The target was a DUF2783 domain-containing protein from Nocardioides, or possibly one domain of it: MNTTTETSRGLSSAELDELYSLLSAGLTAAGDEQTSMVLARLALLLMHEVGDKERVHAAIQDALAPW

The starting binder was a nanobody, numbered here sequentially along its chain: QVQLVESGGGLVQAGGSLRLSCAVSGRTSRILQMGWFRQAPGKEREFVATIIVLSGSTLYADSVKGRFTISRDTAKNMVFLQMNSLKIEDTALYYCAVRKLRSPYVEPGRILPDYWGQGTQVTVSS

Structure prediction before any mutation:
Amino acid sequence: MNTTTETSRGLSSAELDELYSLLSAGLTAAGDEQTSMVLARLALLLMHEVGDKERVHAAIQDALAPW
Amino acid sequence: QVQLVESGGGLVQAGGSLRLSCAVSGRTSRILQMGWFRQAPGKEREFVATIIVLSGSTLYADSVKGRFTISRDTAKNMVFLQMNSLKIEDTALYYCAVRKLRSPYVEPGRILPDYWGQGTQVTVSS
């Protein structure tokens, strides 16, 4: 099993920019009607990959918090 | 750091229109969300409108819904607020604001932007 430090990592600025571009282009190609569905699937896939209840719970609370 | 510079404020008669602009510069990677807040004299700063950078999804305060439109120009790192059918109660200092992607807050309540502009004054006269 991985150590705690191995379960925490972030994307570099370059990695994030590349992935933003990939997802943005994909959402544009899918169209506005499909955006909600794609993002919902992506959120669940990412929850699975994160694999940590407390981290996912905090992310959900943050995402739901109003401005 | 991120720097925000608003422009486009001014004096306008009730029923009129005004378009605010915000130029975003500096370390602009990881921007999650952009938006506008406003503060009238003697009142708390209040949310006006926001846009999620990735999806383009928008949300508006009830008081401005149908009258204001937020938009952005991705190529120029700019965000705009088109304000139509202005009312006297829209008079306020309008702030551009940005939230960057970071570790989630663990505290309950509203989540505030990370960076703020200096504001641009909008004054609506009768």

The site combined helical surfaces of the target, including Leu16, Tyr20, Leu23, Ser24 and Asp62, with its last two residues, Pro66 and Trp67. Nothing was assayed; all structures and effects on binding were predicted by a model. Each step edited the best design so far, called the reference.

## Step 1: P113M

Pro113, in CDR3, rested against target Trp67. Next to the reference, the P113M variant was predicted to bind far worse. No reliable pose emerged, perhaps because the loop depended on proline's rigidity.

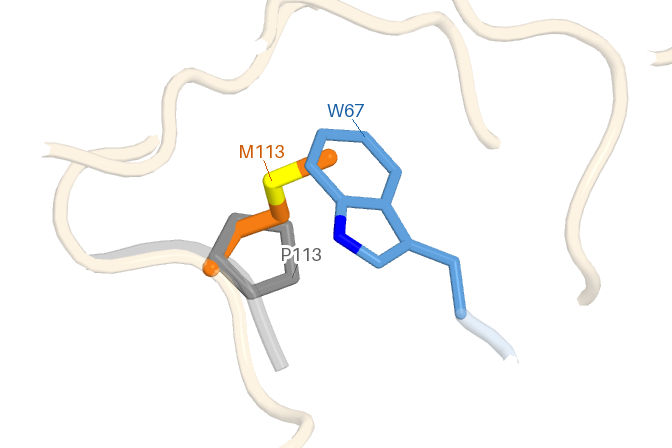
P113M beside target Trp67, laid onto the earlier pose, with the old side chain gray, the new one orange and the target blue. The close-ups each come from a single predicted structure, whose polar contacts are dashed; a bond that most other predictions lack is treated as absent in the text.

## Step 2: S29Q, L54I, P113Y

Ser29 in CDR1 grazed target Ser13 and Asp17, Leu54 in CDR2 lay against Tyr20, Leu23 and Ser24, and Pro113 met Trp67. Introducing these edits gave much looser predicted binding and no dependable pose. Losing Pro113 again was a plausible cause, though not an isolated one.

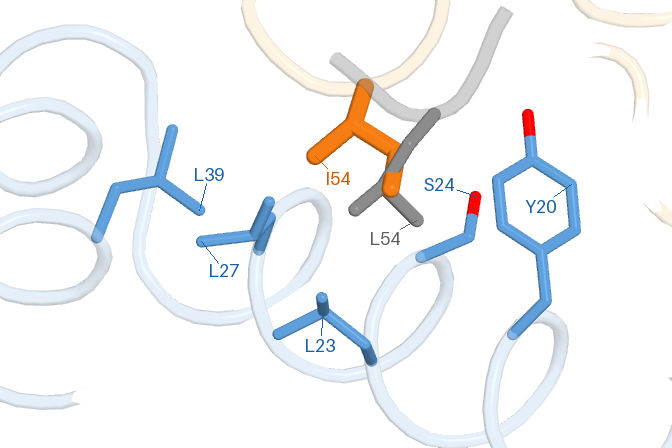
L54I with target Tyr20, Leu23, Ser24 and Leu27.

## Step 3: L54N, R99P

Leu54 covered the target's Tyr20 patch, while Arg99 in CDR3 formed a salt bridge with Asp62 and touched Trp67. The double mutant looked like a large setback in the model, which could not place it confidently. Asparagine probably suited the greasy patch poorly, and proline could not keep the salt bridge.

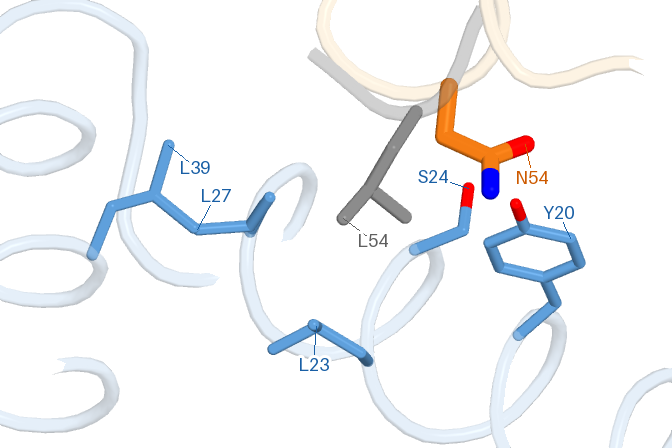
L54N near target Tyr20, Leu23 and Ser24, laid onto the earlier pose.

## Step 4: R30L, R99K

Arg30 in CDR1 leaned on target Leu16, and Arg99 engaged Asp62 and Trp67. Together, the edits helped predicted binding, and the variant became the reference. Leu30 and Lys99 kept those contacts. Binder Tyr105 reached target Glu54 and Arg55, and the Ile111 backbone hydrogen-bonded to Trp67 as Gln33 and Arg110 lost their bonds to it. Leucine may have matched the nonpolar Leu16 better, but the edits were not separated.

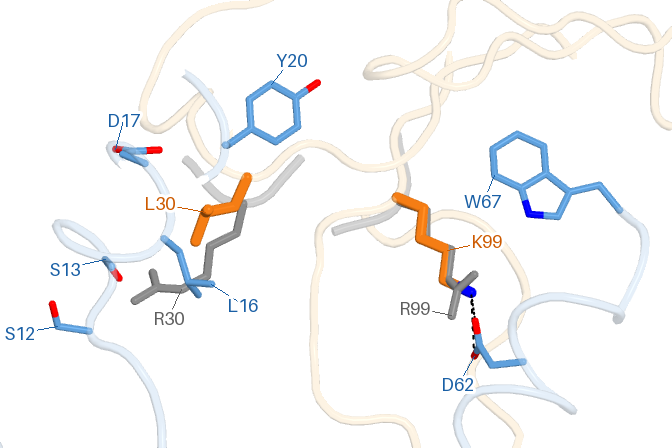
R30L and R99K with target Leu16, Asp62 and Trp67.

## Step 5: L101F, Y105I

In CDR3, Leu101 touched target Leu16, and Tyr105 lay along Glu54 and Arg55. Computed affinity went down. Phe101 still met Leu16, but Ile105 had no stable partner and the Lys99 salt bridge disappeared. New CDR1 contacts with target Tyr20 apparently did not compensate.

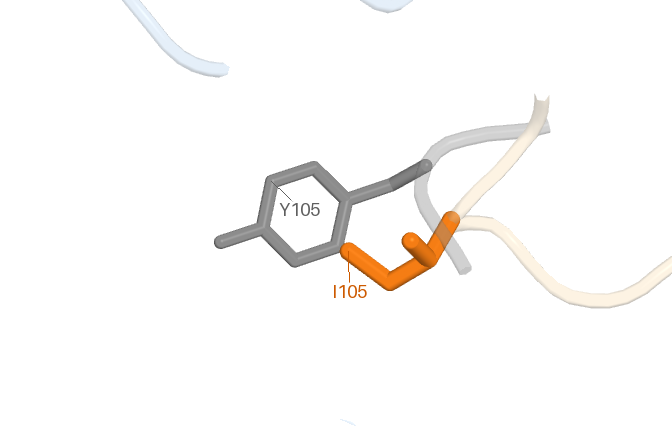
Y105I, with the old binder laid onto the new pose and no target residue near enough to draw.

## Step 6: Q33N, Y105G, I111G

Gln33 in CDR1 touched target Trp67, and Tyr105 met Glu54 and Arg55. Ile111 in CDR3 rested on Asp62 and Ala65, its backbone bonded to Trp67. Against the reference, this variant was predicted to bind far worse, and its pose was uncertain. The glycines may have both removed packing and slackened CDR3.

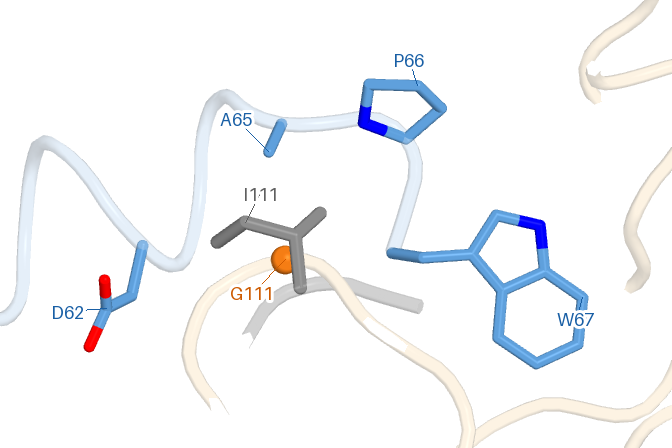
I111G with target Asp62, Ala65, Pro66 and Trp67.

## Step 7: L30G, G35I, L54M

Leu30 contacted target Leu16, Gly35 in CDR1 lay just within reach of Trp67, and Leu54 spanned Tyr20, Leu23, Ser24 and Leu27. These edits brought much looser modelled binding, without a credible pose. Lost packing at position 30 or crowding at 35 could have contributed, as could the methionine.

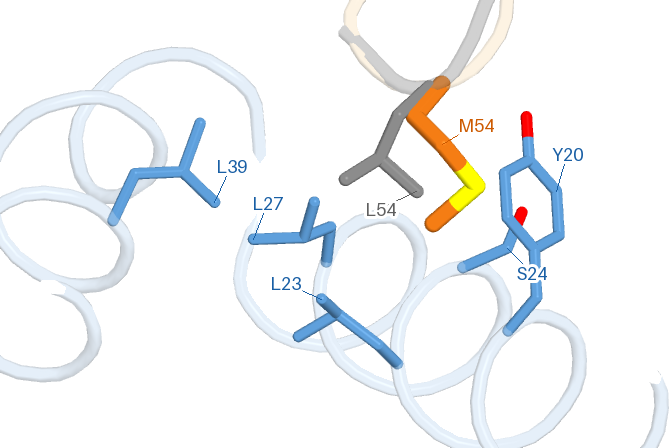
L54M near target Tyr20, Leu23, Ser24 and Leu27, laid onto the earlier pose.

## Step 8: L54I

Leu54 sat on target Tyr20, Leu23, Ser24 and Leu27. The L54I mutant looked like an improvement in predicted binding and was carried forward. Ile54 kept these partners except Leu27, and binder Val53 settled against Tyr20. The branched side chain may have seated CDR2 more snugly, and the result suggested that the other edits had caused the loss in step 2.

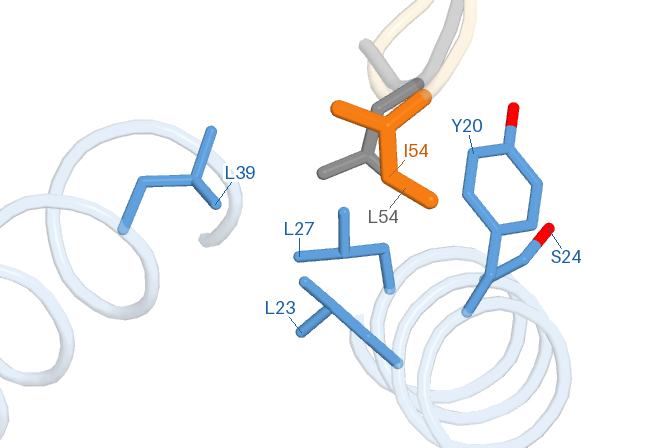
L54I against target Tyr20, Leu23, Ser24 and Leu27.

## Step 9: V53W, P104R, D114E

Val53 in CDR2 touched target Tyr20. In CDR3, Pro104 lay on Ala58, Ala59 and Asp62, while Asp114 had no consistent partner. The edits greatly helped predicted binding, and all were kept.

The pose shifted, leaving Trp53 and Arg104 only brushing target Tyr20 and Leu11, respectively, while Glu114 hydrogen-bonded to Trp67. Leu30 gained Asp17 and Tyr20, Gln33 bonded to the Pro66 backbone, and Lys99 lost its salt bridge. Glutamate's longer reach may have mattered, but credit could not be assigned to one edit.

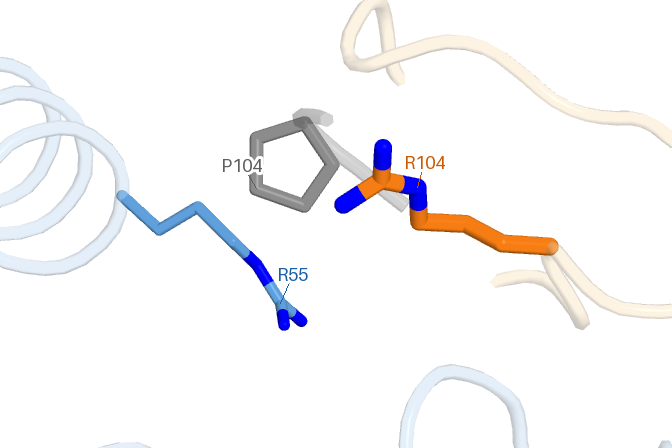
P104R near target Arg55, with the old binder laid onto the new pose.

## Step 10: L30T, Q33F, T50F

Leu30 covered target Leu16, Asp17 and Tyr20. Gln33 bonded to the Pro66 backbone and, like Thr50 in CDR2, flanked Trp67. Computed affinity fell sharply, and no trustworthy pose remained. The phenylalanines may have crowded Trp67, and Phe33 could not supply glutamine's hydrogen bond.

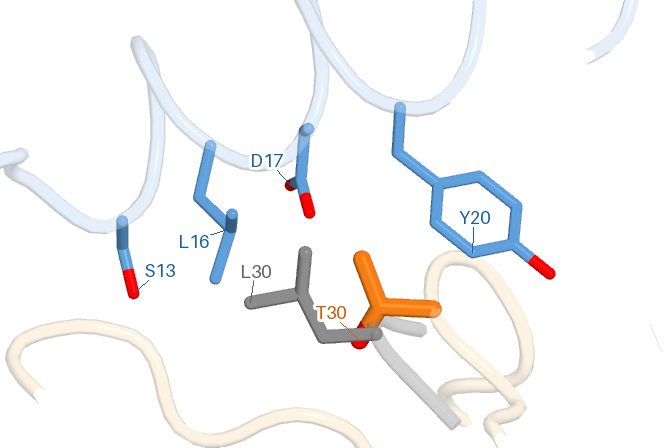
L30T with target Leu16, Asp17 and Tyr20.

## Step 11: I54M, K99N

Ile54 now spanned target Tyr20, Leu23, Ser24 and Leu27, and Lys99 lay along Trp67 and bonded to its backbone. Compared with the reference, the variant was predicted to bind far worse. Met54 retained its partners, but Asn99 scarcely reached Trp67, and several contacts with Pro66 vanished. Asparagine was probably too short, though methionine may have shared the blame.

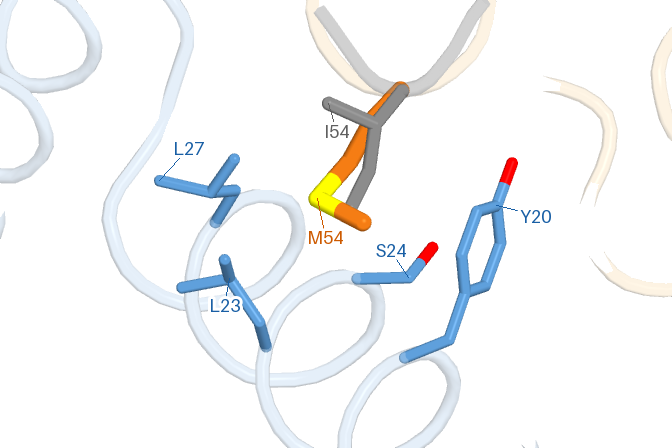
I54M with target Tyr20, Leu23, Ser24 and Leu27.

## Step 12: M34K

Met34 in CDR1 made only glancing contact with target Trp67. Introducing M34K gave much looser predicted binding. Lys34 was equally peripheral, yet the pose moved, and Leu30 and Leu101 lost target Tyr20. This position usually faces the nanobody core, where a charge could have disturbed support for the loops.

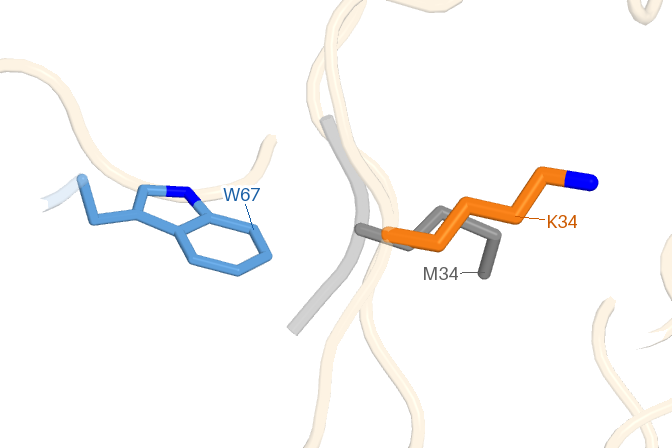
M34K near target Trp67.

## Step 13: L30F, W53K, S55P

Leu30 rested on target Leu16, Asp17 and Tyr20. In CDR2, Trp53 skimmed Tyr20, and Ser55 skimmed Thr35 and Leu39. The mutant looked like a large setback for modelled binding. Lys53 and Pro55 packed more closely against those partners, but in a shifted pose Phe30 met only Ser13 and Leu16, and Ile54 lost Ser24 and Leu27. The added contacts seemingly came at the expense of a better fit.

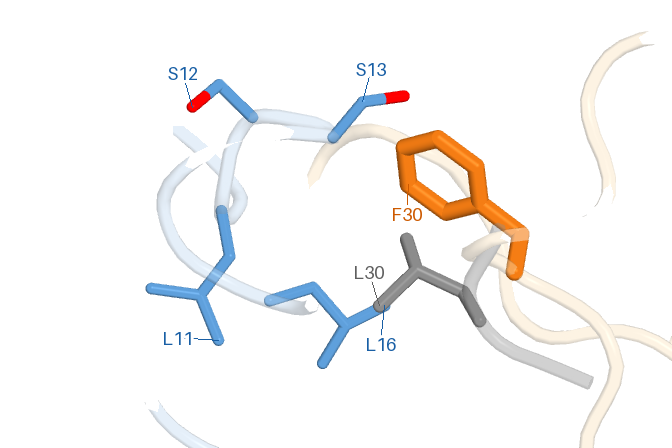
L30F near target Ser13 and Leu16, with the old binder laid onto the new pose.

## Step 14: M34R, G35K, L101I

Met34 and Gly35 lay at the fringe of target Trp67, and Leu101 touched Tyr20. The edits badly hurt predicted binding, leaving the pose unresolved. As in step 12, charge at normally inward-facing positions was a likely cause.

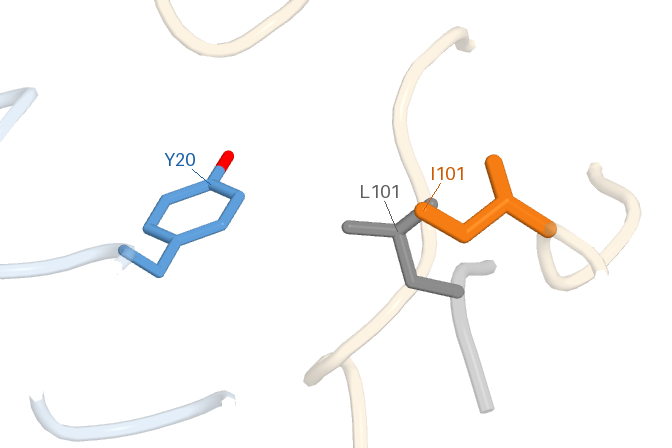
L101I near target Tyr20, laid onto the earlier pose.

## Step 15: R104W

Arg104 had only a faint contact with target Leu11. With R104W, computed affinity went down. Trp104 found no lasting partner, the pose shifted, and binder Gln33, Phe47 and Leu59 lost their contacts with target Pro66. The contacts did not explain why so peripheral a residue mattered.

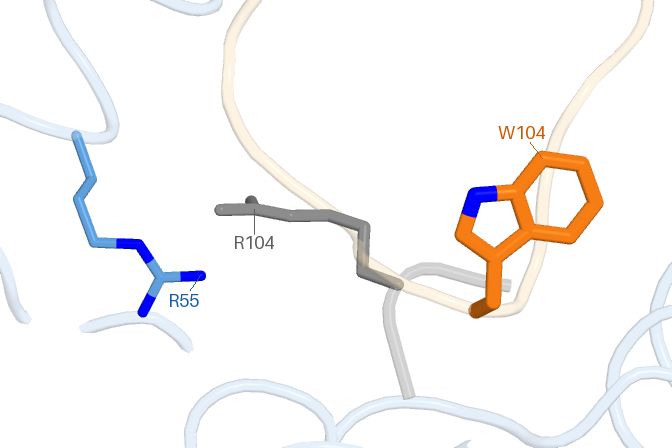
R104W near target Arg55.

## Step 16: I31S, I54Y

The backbone of Ile31 in CDR1 hydrogen-bonded to target Tyr20, and Ile54 covered the helix from Tyr20 to Leu27. Next to the reference, this variant was predicted to bind far worse. The pose changed, Ser31 lost contact, and Tyr54 met only Leu16 and Tyr20. The ring may have been too bulky for isoleucine's place.

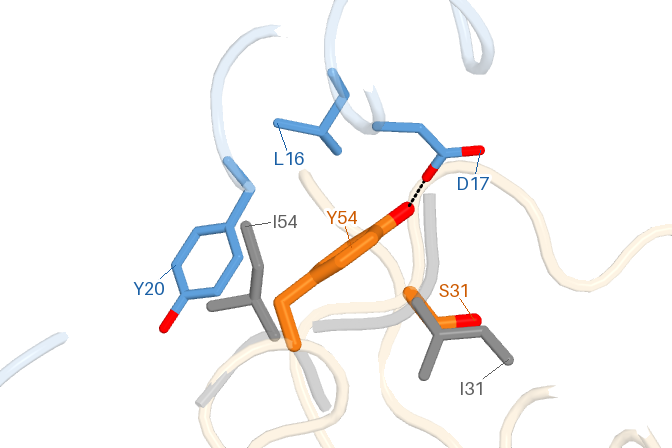
I54Y and I31S near target Leu16, Asp17 and Tyr20, with the old binder laid onto the new pose.

## Step 17: Q33I

Gln33 touched target Trp67 and bonded to the Pro66 backbone. Introducing Q33I gave much looser predicted binding. Ile33 pressed against both residues but could not form that bond, and binder Phe47 and Leu59 lost Pro66. Despite new bonds from Thr50 and Lys99, glutamine's amide appeared important for positioning the target's tail.

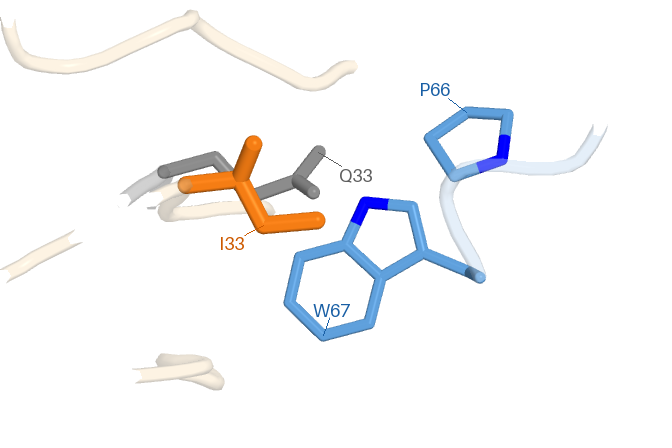
Q33I with target Pro66 and Trp67.

## Step 18: Q33M, L59A

Gln33 held target Pro66 and Trp67, and Leu59 in CDR2 rested on Pro66. The mutant looked like a large setback in predicted binding. Met33 kept only Trp67, Ala59 fell out of contact, and Lys99 lost Trp67. Both edits plausibly weakened the hold on the tail.

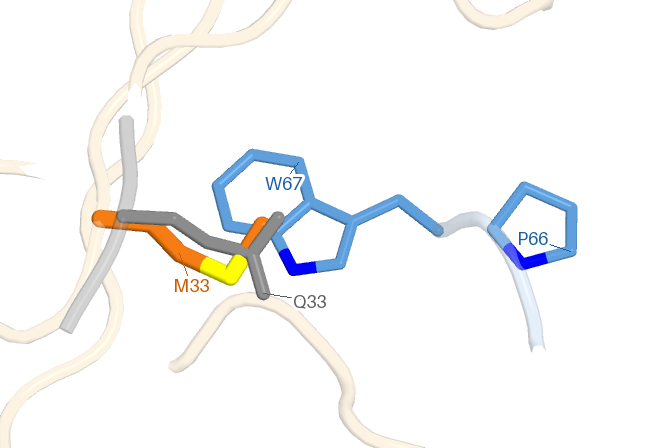
Q33M with target Pro66 and Trp67.

## The best design and the target's preferences

The best design came from step 9 and carried R30L, V53W, L54I, R99K, P104R and D114E. It was predicted to bind far better than the start, with a confidently modelled interface: QVQLVESGGGLVQAGGSLRLSCAVSGRTSLILQMGWFRQAPGKEREFVATIIWISGSTLYADSVKGRFTISRDTAKNMVFLQMNSLKIEDTALYYCAVKKLRSRYVEPGRILPEYWGQGTQVTVSS

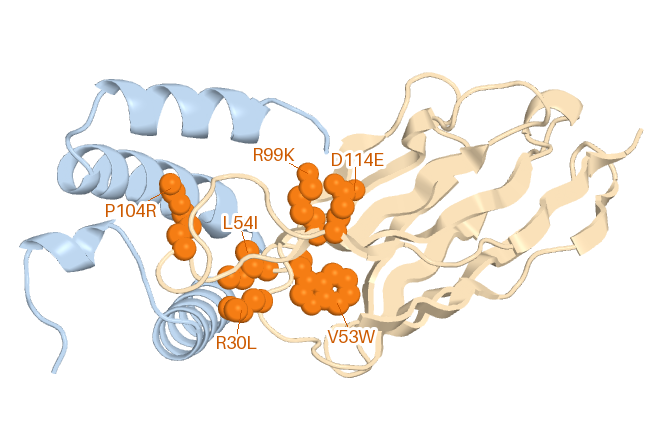
The final complex, with the target pale blue, the binder pale orange and side chains differing from the start as orange spheres.

The predictions favored a binder holding two regions. On the target helix from Leu16 to Leu27, they favored medium-sized aliphatic side chains: leucine at binder positions 30 and 101 and isoleucine at 54, the only gain traced to a single edit. At the target's tail, they favored packing from Phe37, Thr50 and Ala97 around Trp67 and from Phe47 and Leu59 on Pro66, with hydrogen bonds from the long polar side chains of Gln33, Lys99 and Glu114. Binder Arg110 supplied a salt bridge to target Asp62, and arginine was preferred to tryptophan at 104.

Single edits argued against replacing Gln33 with a nonpolar residue, putting charge at 34 or giving up Pro113. Less certainly, because they came with other edits, the predictions disfavored aromatic rings at 30, 50 and 54 and short side chains at 99.